Target, an ester cyclase from Bacillaceae: MSYKEIVQRFHDEVLNERKYENTSEFVSPQFVFCSNNSPASEGMESFRKYMSVFQDGFPDLTFETLHMAEEGDVVYLYWKGSGNNTASLMGMPPTNKYVEIQGISLFELDQGKIKMNRVVFNTVDMFQQLGVNPPQL

Starting binder, a nanobody (VHH): EVQLVESGGGLVQAGGSLRLSCAASGSISSRLMMRWYRQAPGKQRELVASISKGGRTAYVDSVKGRFTISRDNAENTLYLQMNSLKPEDTAVYYCWDHSGTPGTRGYWGQGTQVTVSS

Co-folded model of the target and the binder:
Amino acid sequence: MSYKEIVQRFHDEVLNERKYENTSEFVSPQFVFCSNNSPASEGMESFRKYMSVFQDGFPDLTFETLHMAEEGDVVYLYWKGSGNNTASLMGMPPTNKYVEIQGISLFELDQGKIKMNRVVFNTVDMFQQLGVNPPQL
Amino acid sequence: EVQLVESGGGLVQAGGSLRLSCAASGSISSRLMMRWYRQAPGKQRELVASISKGGRTAYVDSVKGRFTISRDNAENTLYLQMNSLKPEDTAVYYCWDHSGTPGTRGYWGQGTQVTVSS
């Protein structure tokens, strides 16, 4: 199974279908995750908590692969994420608005397991589509 | 290009049931997500329910427990079972199929009218 196939199945089965019980098939015990400029977090539990923010606020959230490239042990994934904000997001009431954003994820694999996932996407664009101000930090 | 054809709409009394179908065809869409939307006169089109390719569903609160979305991946068909219908469910119901093409917002059917009389 190619590294691109492993990444695609992780996206489809774990992220899109929410089959987090299958995580050990795809992800190294040493897995780390980084979103934009945030400090890296360790483990799938931290990643799952991060994803739950978006998955809770957008119950129909889905990621579609637009393009994927593989070089050595690294897979680059250009994706489109979309959903309707029909539940509370970051403490804000639902807006019932459709959101569509694009992003790029970098995956580093070792021995057929994902050991690192770095994602970059435009959060300001998301809040502009929702018609709300970003939460203050 | 994706083509979507809805059917099963009609007139029904409050408390009644209808089953909507949407036949999807075409080779462009991955169908990772399919949805039903509705639009009542003078209102914006709103999400009703969604179903992923693997069968994961989500519903808006106003239909939860009364409507059931389902799909048949082999037949490329989307369904909406509508039970305990209320006059406020009166709308044109639209099938929606996901698009992976940047800059497109998915594919819409032409809609089917559902009218719930009191």

The site spanned strand residues of the target, including T62, E64, L66, K80 and N84, and the neighbouring N16, E17, R18, P59 and D60. The nanobody's CDR1 lay over D60 to E64, with its R35 forming a salt bridge to D60. CDR2 met N16 to R18 and P59, while CDR3 reached E64, L66 and K80. Numbering is sequential along each chain and follows no antibody scheme.

All structures and binding changes here were computed by a model, and none was measured. Each design made one substitution in the reference, the best binder up to that point.

## Design 1: T104D

T104D was predicted to bind worse than the starting nanobody, which remained the reference. In CDR3, T104 had only grazed target K80 and E100, and the variant could not be placed reliably. An aspartate near E100 may have been repelled, but such faint contacts left the cause uncertain.

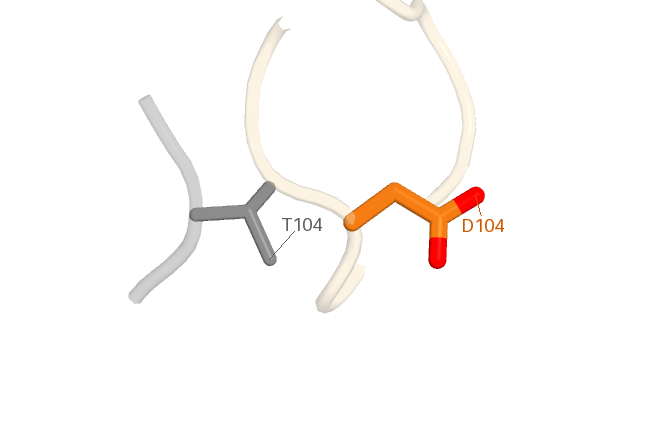
T104D overlaid on the earlier pose, with the old side chain gray and the new one orange; target residues, blue in the close-ups, are too distant to appear here. These views use one predicted model apiece and draw its polar contacts as dashes; the text counts only contacts that most of the models share.

## Design 2: H98P

With H98P, predicted affinity was much higher, and this design became the reference. The CDR3 histidine had hydrogen-bonded to and packed against target E64. Proline instead packed on target Y98 and made a backbone hydrogen bond to K80, which binder S99 ceased to do. The framework also gained packing, Y37 against target N84, and L47 and V60 against T86. Proline restricts the backbone, and may have held CDR3 in a shape that seated the whole nanobody better.

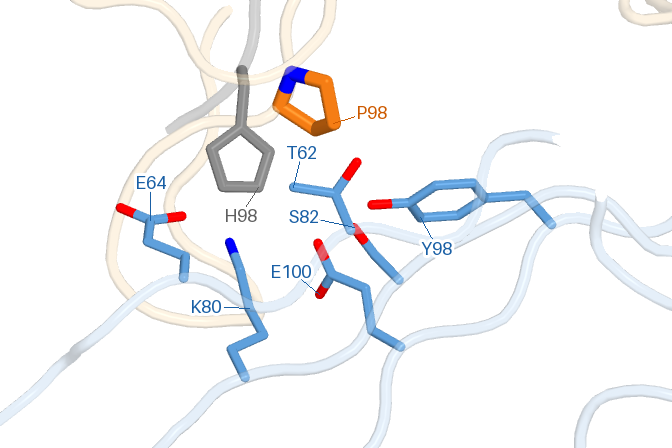
H98P with target T62, E64, K80, S82, Y98 and E100.

## Design 3: S99R

S99R was expected to be a far weaker binder and was dropped. This CDR3 serine had sat at the edge of contact with target E64 and K80, and arginine left the pose uncertain. Although it could in principle pair with E64, its bulk or its charge beside K80 probably outweighed that.

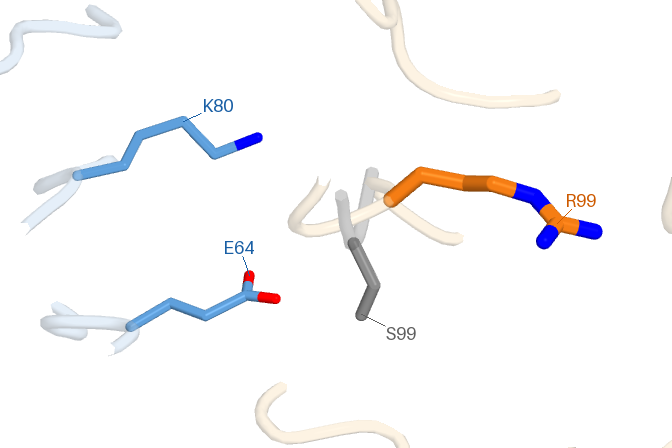
S99R with target E64 and K80.

## Design 4: P98E

P98E was predicted to be strongly deleterious, so proline stayed. The reference had a backbone hydrogen bond to target K80 and packing on target Y98 here, whereas glutamate gave no dependable pose. Like histidine, it lacked proline's rigidity, and it also brought a negative charge near target E64 and E100, which might explain the loss.

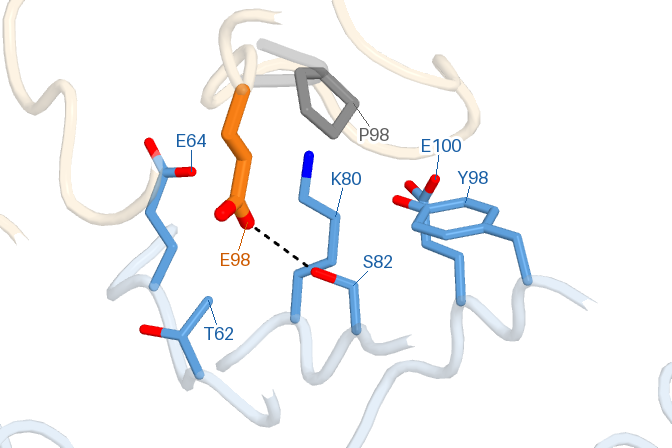
P98E with target T62, E64, K80, S82, Y98 and E100.

## Design 5: R56G

R56G made binding much less likely, by the model, and was not kept. In CDR2, R56 had hydrogen-bonded to the backbone of target N16 and P59 and packed on R18, despite their like charges. With glycine, the model settled on no clear pose. Arginine's reach to those backbone carbonyls seemed to matter more than any repulsion.

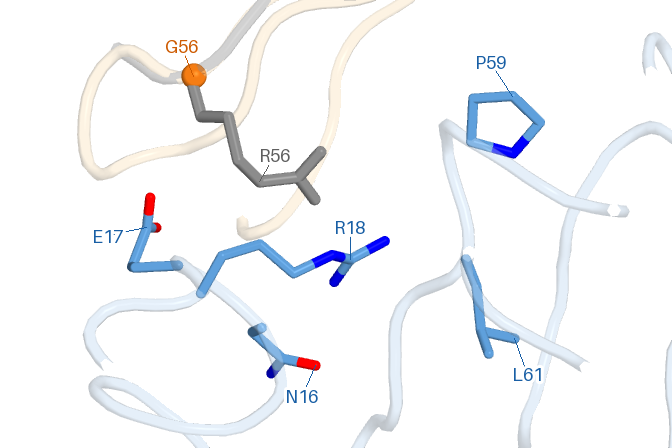
R56G overlaid on the earlier pose, with target N16, E17, R18, P59 and L61.

## Design 6: S52Y

Predicted affinity was far lower with S52Y, and the reference stood. The CDR2 serine had hydrogen-bonded to target E17, while the tyrosine variant had no trustworthy placement. Tyrosine also carries a hydroxyl, but at the end of a large ring that probably could not fit the same space.

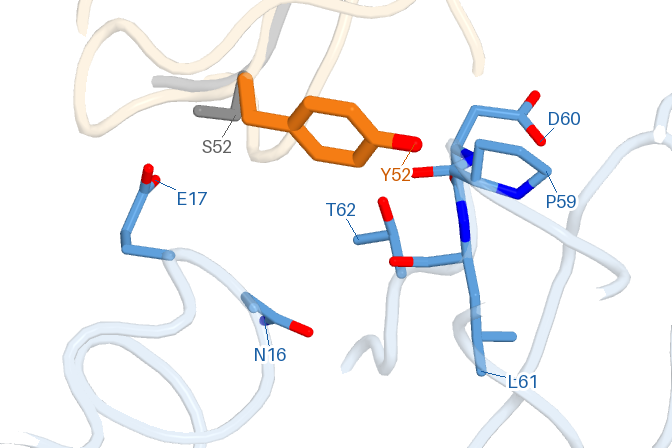
S52Y overlaid on the earlier pose, with target N16, E17, P59, D60, L61 and T62.

## Design 7: P102R

P102R was predicted to be neutral and was not carried forward. In CDR3, P102 had packed on target K80 and Q102, whereas arginine made no lasting contact. That packing apparently contributed little.

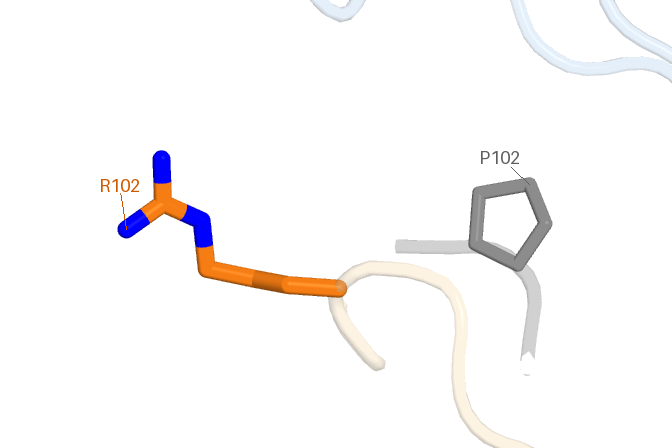
P102R with the old binder overlaid on the new pose and no target residue near enough to draw.

## Design 8: R56F

R56F was expected to be a weaker binder, so arginine was retained. Phenylalanine packed on target E17 and R18, and binder L47 gained packing on D60, but the hydrogen bonds to the N16 and P59 backbone were gone. The loss was smaller than with glycine, suggesting that bulk did part of arginine's job and hydrogen bonding the rest.

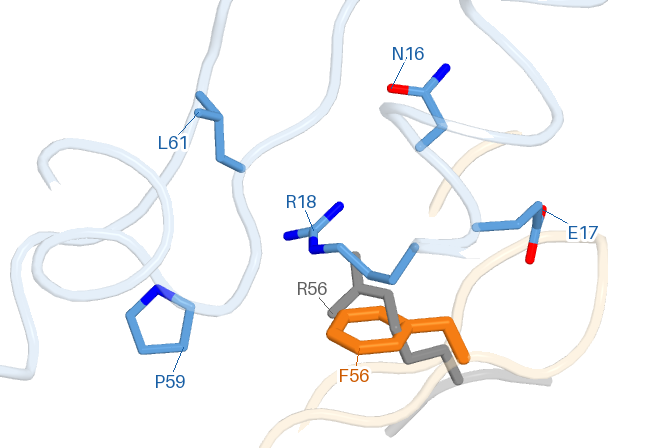
R56F with target N16, E17, R18, P59 and L61.

## Design 9: P102H

P102H left predicted affinity about the same, and the reference did not change. Histidine gave up proline's packing on target K80 and Q102 and merely brushed L66. Together with the arginine result, this pointed to a tolerant position in CDR3.

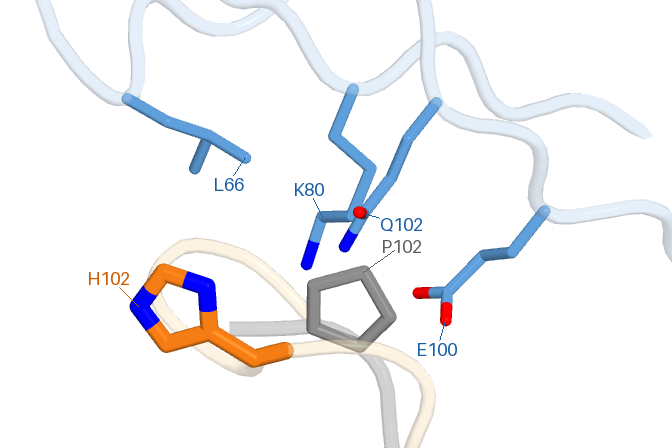
P102H with target L66, K80, E100 and Q102.

## Design 10: S50R

S50R was predicted to bind far worse and was discarded. S50, in CDR2, had been in marginal contact with target D60, and the arginine variant could not be docked with confidence. Binder R35 already paired with D60, so another long, positive side chain may have crowded that salt bridge.

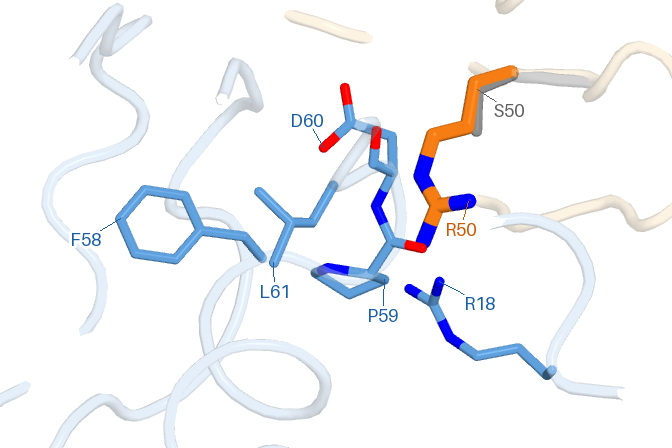
S50R overlaid on the earlier pose, with target R18, F58, P59, D60 and L61.

## Design 11: S52R

By the model, S52R was much less likely to bind, and serine stayed. The hydrogen bond from serine to target E17 gave way to an unresolved pose, even though arginine's charge complements glutamate. As with tyrosine, the side chain was probably too large.

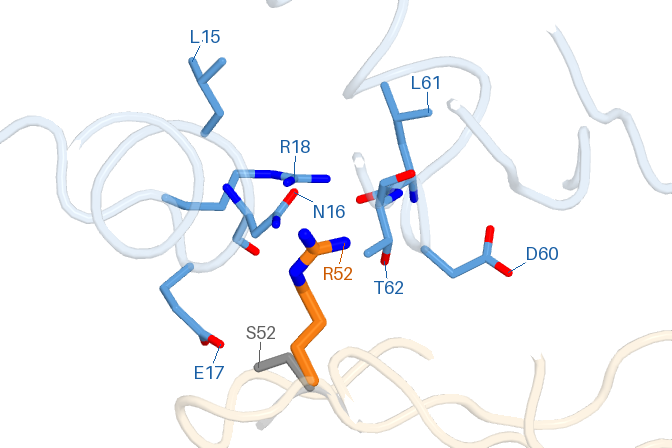
S52R overlaid on the earlier pose, with target L15, N16, E17, R18, D60, L61 and T62.

## Design 12: R35H

R35H lowered predicted affinity sharply and was not adopted. In CDR1, R35 had held target D60 through both a salt bridge and a hydrogen bond to its backbone. In a shifted pose, histidine hydrogen-bonded to target N84 and packed on Y98. Binder S50 gained hydrogen bonds to D60 and N84, and A58 packed on D60, but Y37 lost its hold on N84 and L47 its packing on T86. The new contacts apparently could not replace a charged anchor that the shorter, mostly neutral histidine no longer supplied.

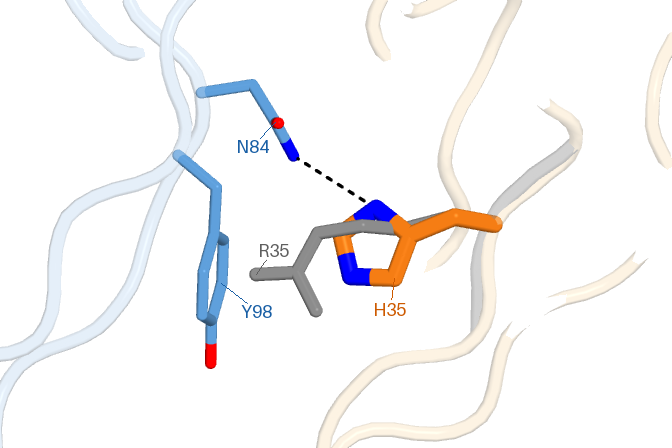
R35H with the old binder overlaid on the new pose, showing target N84 and Y98.

## Design 13: S52D

S52D was expected to be a much weaker binder, leaving the reference unchanged. Aspartate put a negative charge where serine had hydrogen-bonded to target E17, and no reliable pose emerged. Repulsion was the likely cause. With the tyrosine and arginine results, this suggested a need for a small, uncharged hydrogen-bond donor.

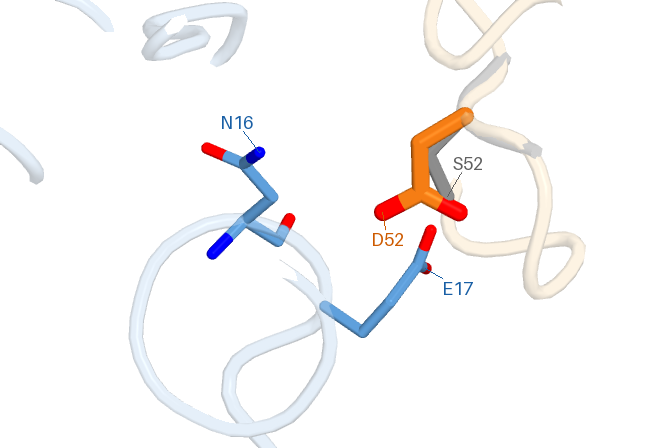
S52D overlaid on the earlier pose, with target N16 and E17.

## Design 14: L32T

L32T was predicted to be beneficial and joined H98P in a new reference. The CDR1 leucine had packed on target T62 and E64. Threonine kept the packing on T62 and added a hydrogen bond to it, while binder R35 gained hydrogen bonds to the side chain and backbone of target S82. A smaller, polar residue seemed better suited to this polar strand surface.

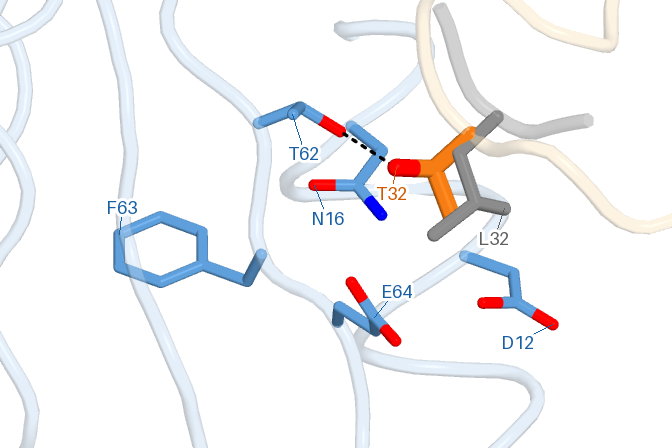
L32T with target D12, N16, T62, F63 and E64.

## Design 15: W96N

W96N was predicted to bind better, so the reference became L32T/W96N/H98P. At the base of CDR3, tryptophan had packed on target Y98, whereas asparagine made no persistent contact. The backbone hydrogen bond from binder G100 to target E64 also disappeared. These losses did not explain the gain, though removing a bulky ring may have let the loop settle differently.

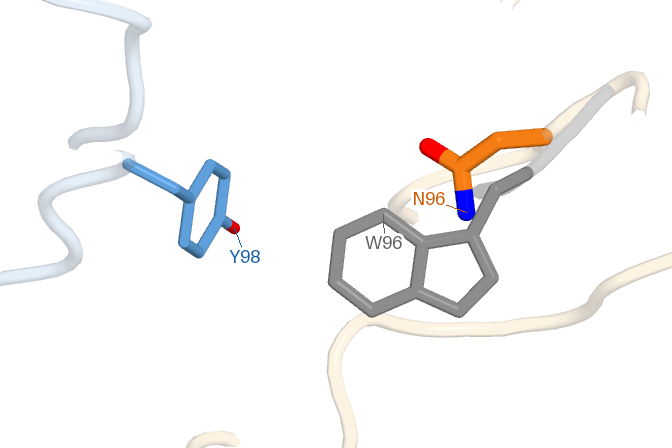
W96N with target Y98.

## Design 16: T32L

Predicted affinity was lower with T32L, and threonine was kept. Leucine again packed on target T62 and E64, and binder G100 regained its backbone hydrogen bond to E64. However, the hydrogen bond to T62 was lost, as was the one from binder R35 to the side chain of target S82. Threonine was therefore favored with either tryptophan or asparagine at binder position 96, probably for these polar contacts.

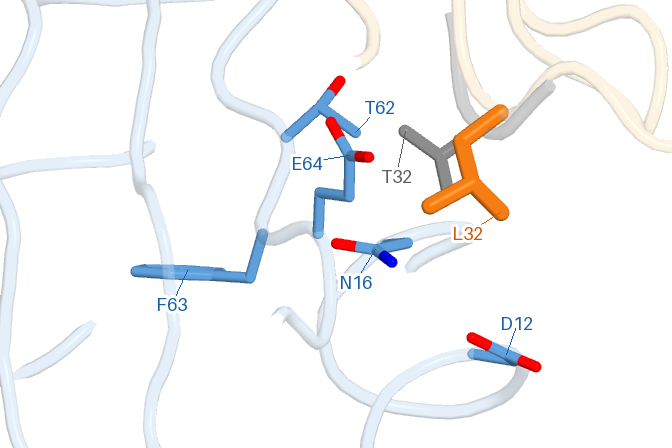
T32L with target D12, N16, T62, F63 and E64.

## Design 17: T101S

T101S was predicted to bind about as well as the reference, which was retained. Threonine and serine at this CDR3 position both only skimmed target K80, so the missing methyl group appeared to matter little.

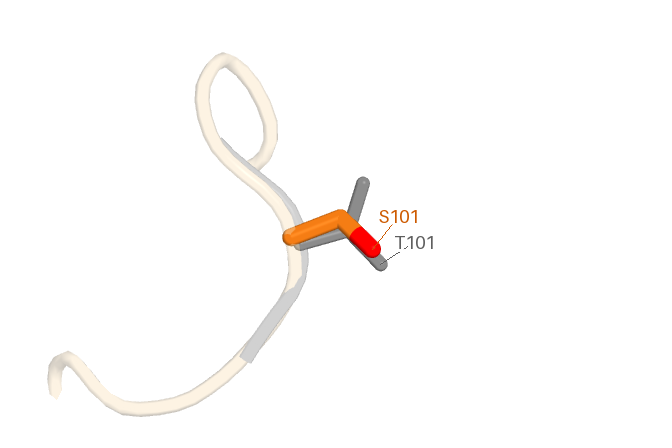
T101S, with no target residue near enough to draw.

## The best design and what the target wants

The best design was L32T/W96N/H98P. It had a confidently modelled interface and was predicted to bind far better than the starting nanobody.

Final sequence: EVQLVESGGGLVQAGGSLRLSCAASGSISSRTMMRWYRQAPGKQRELVASISKGGRTAYVDSVKGRFTISRDNAENTLYLQMNSLKPEDTAVYYCNDPSGTPGTRGYWGQGTQVTVSS

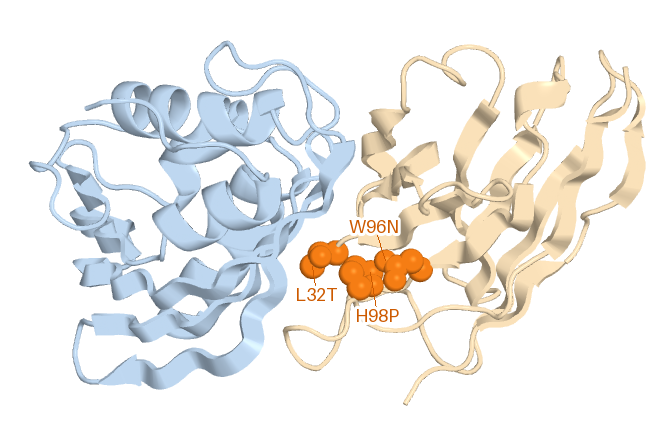
The final complex, with the target pale blue, the binder pale orange and the side chains that differ from the start as orange spheres.

The predictions favored a binder that met this polar surface with well-placed hydrogen bonds. In CDR1, that meant arginine at 35 to hold target D60 and S82, and threonine at 32 to bond with T62. In CDR2, it meant a small, neutral donor at 52 for target E17, and arginine at 56 for the backbone of N16 and P59. In CDR3, proline was preferred at 98, its backbone bonding to target K80, and asparagine was preferred to tryptophan at 96. Framework Y37, L47 and V60 supported the interface at target N84 and T86, although they were never varied.

Binder positions 101 and 102 tolerated the substitutions tried, without predicted gain. The model disfavored replacing R35 or R56, putting large side chains in place of the serines at 50, 52 and 99, and adding acidic residues at 52, 98 or 104. A nearby acidic residue on the target was not reason enough to add an arginine, probably because the side chain also needed room to fit.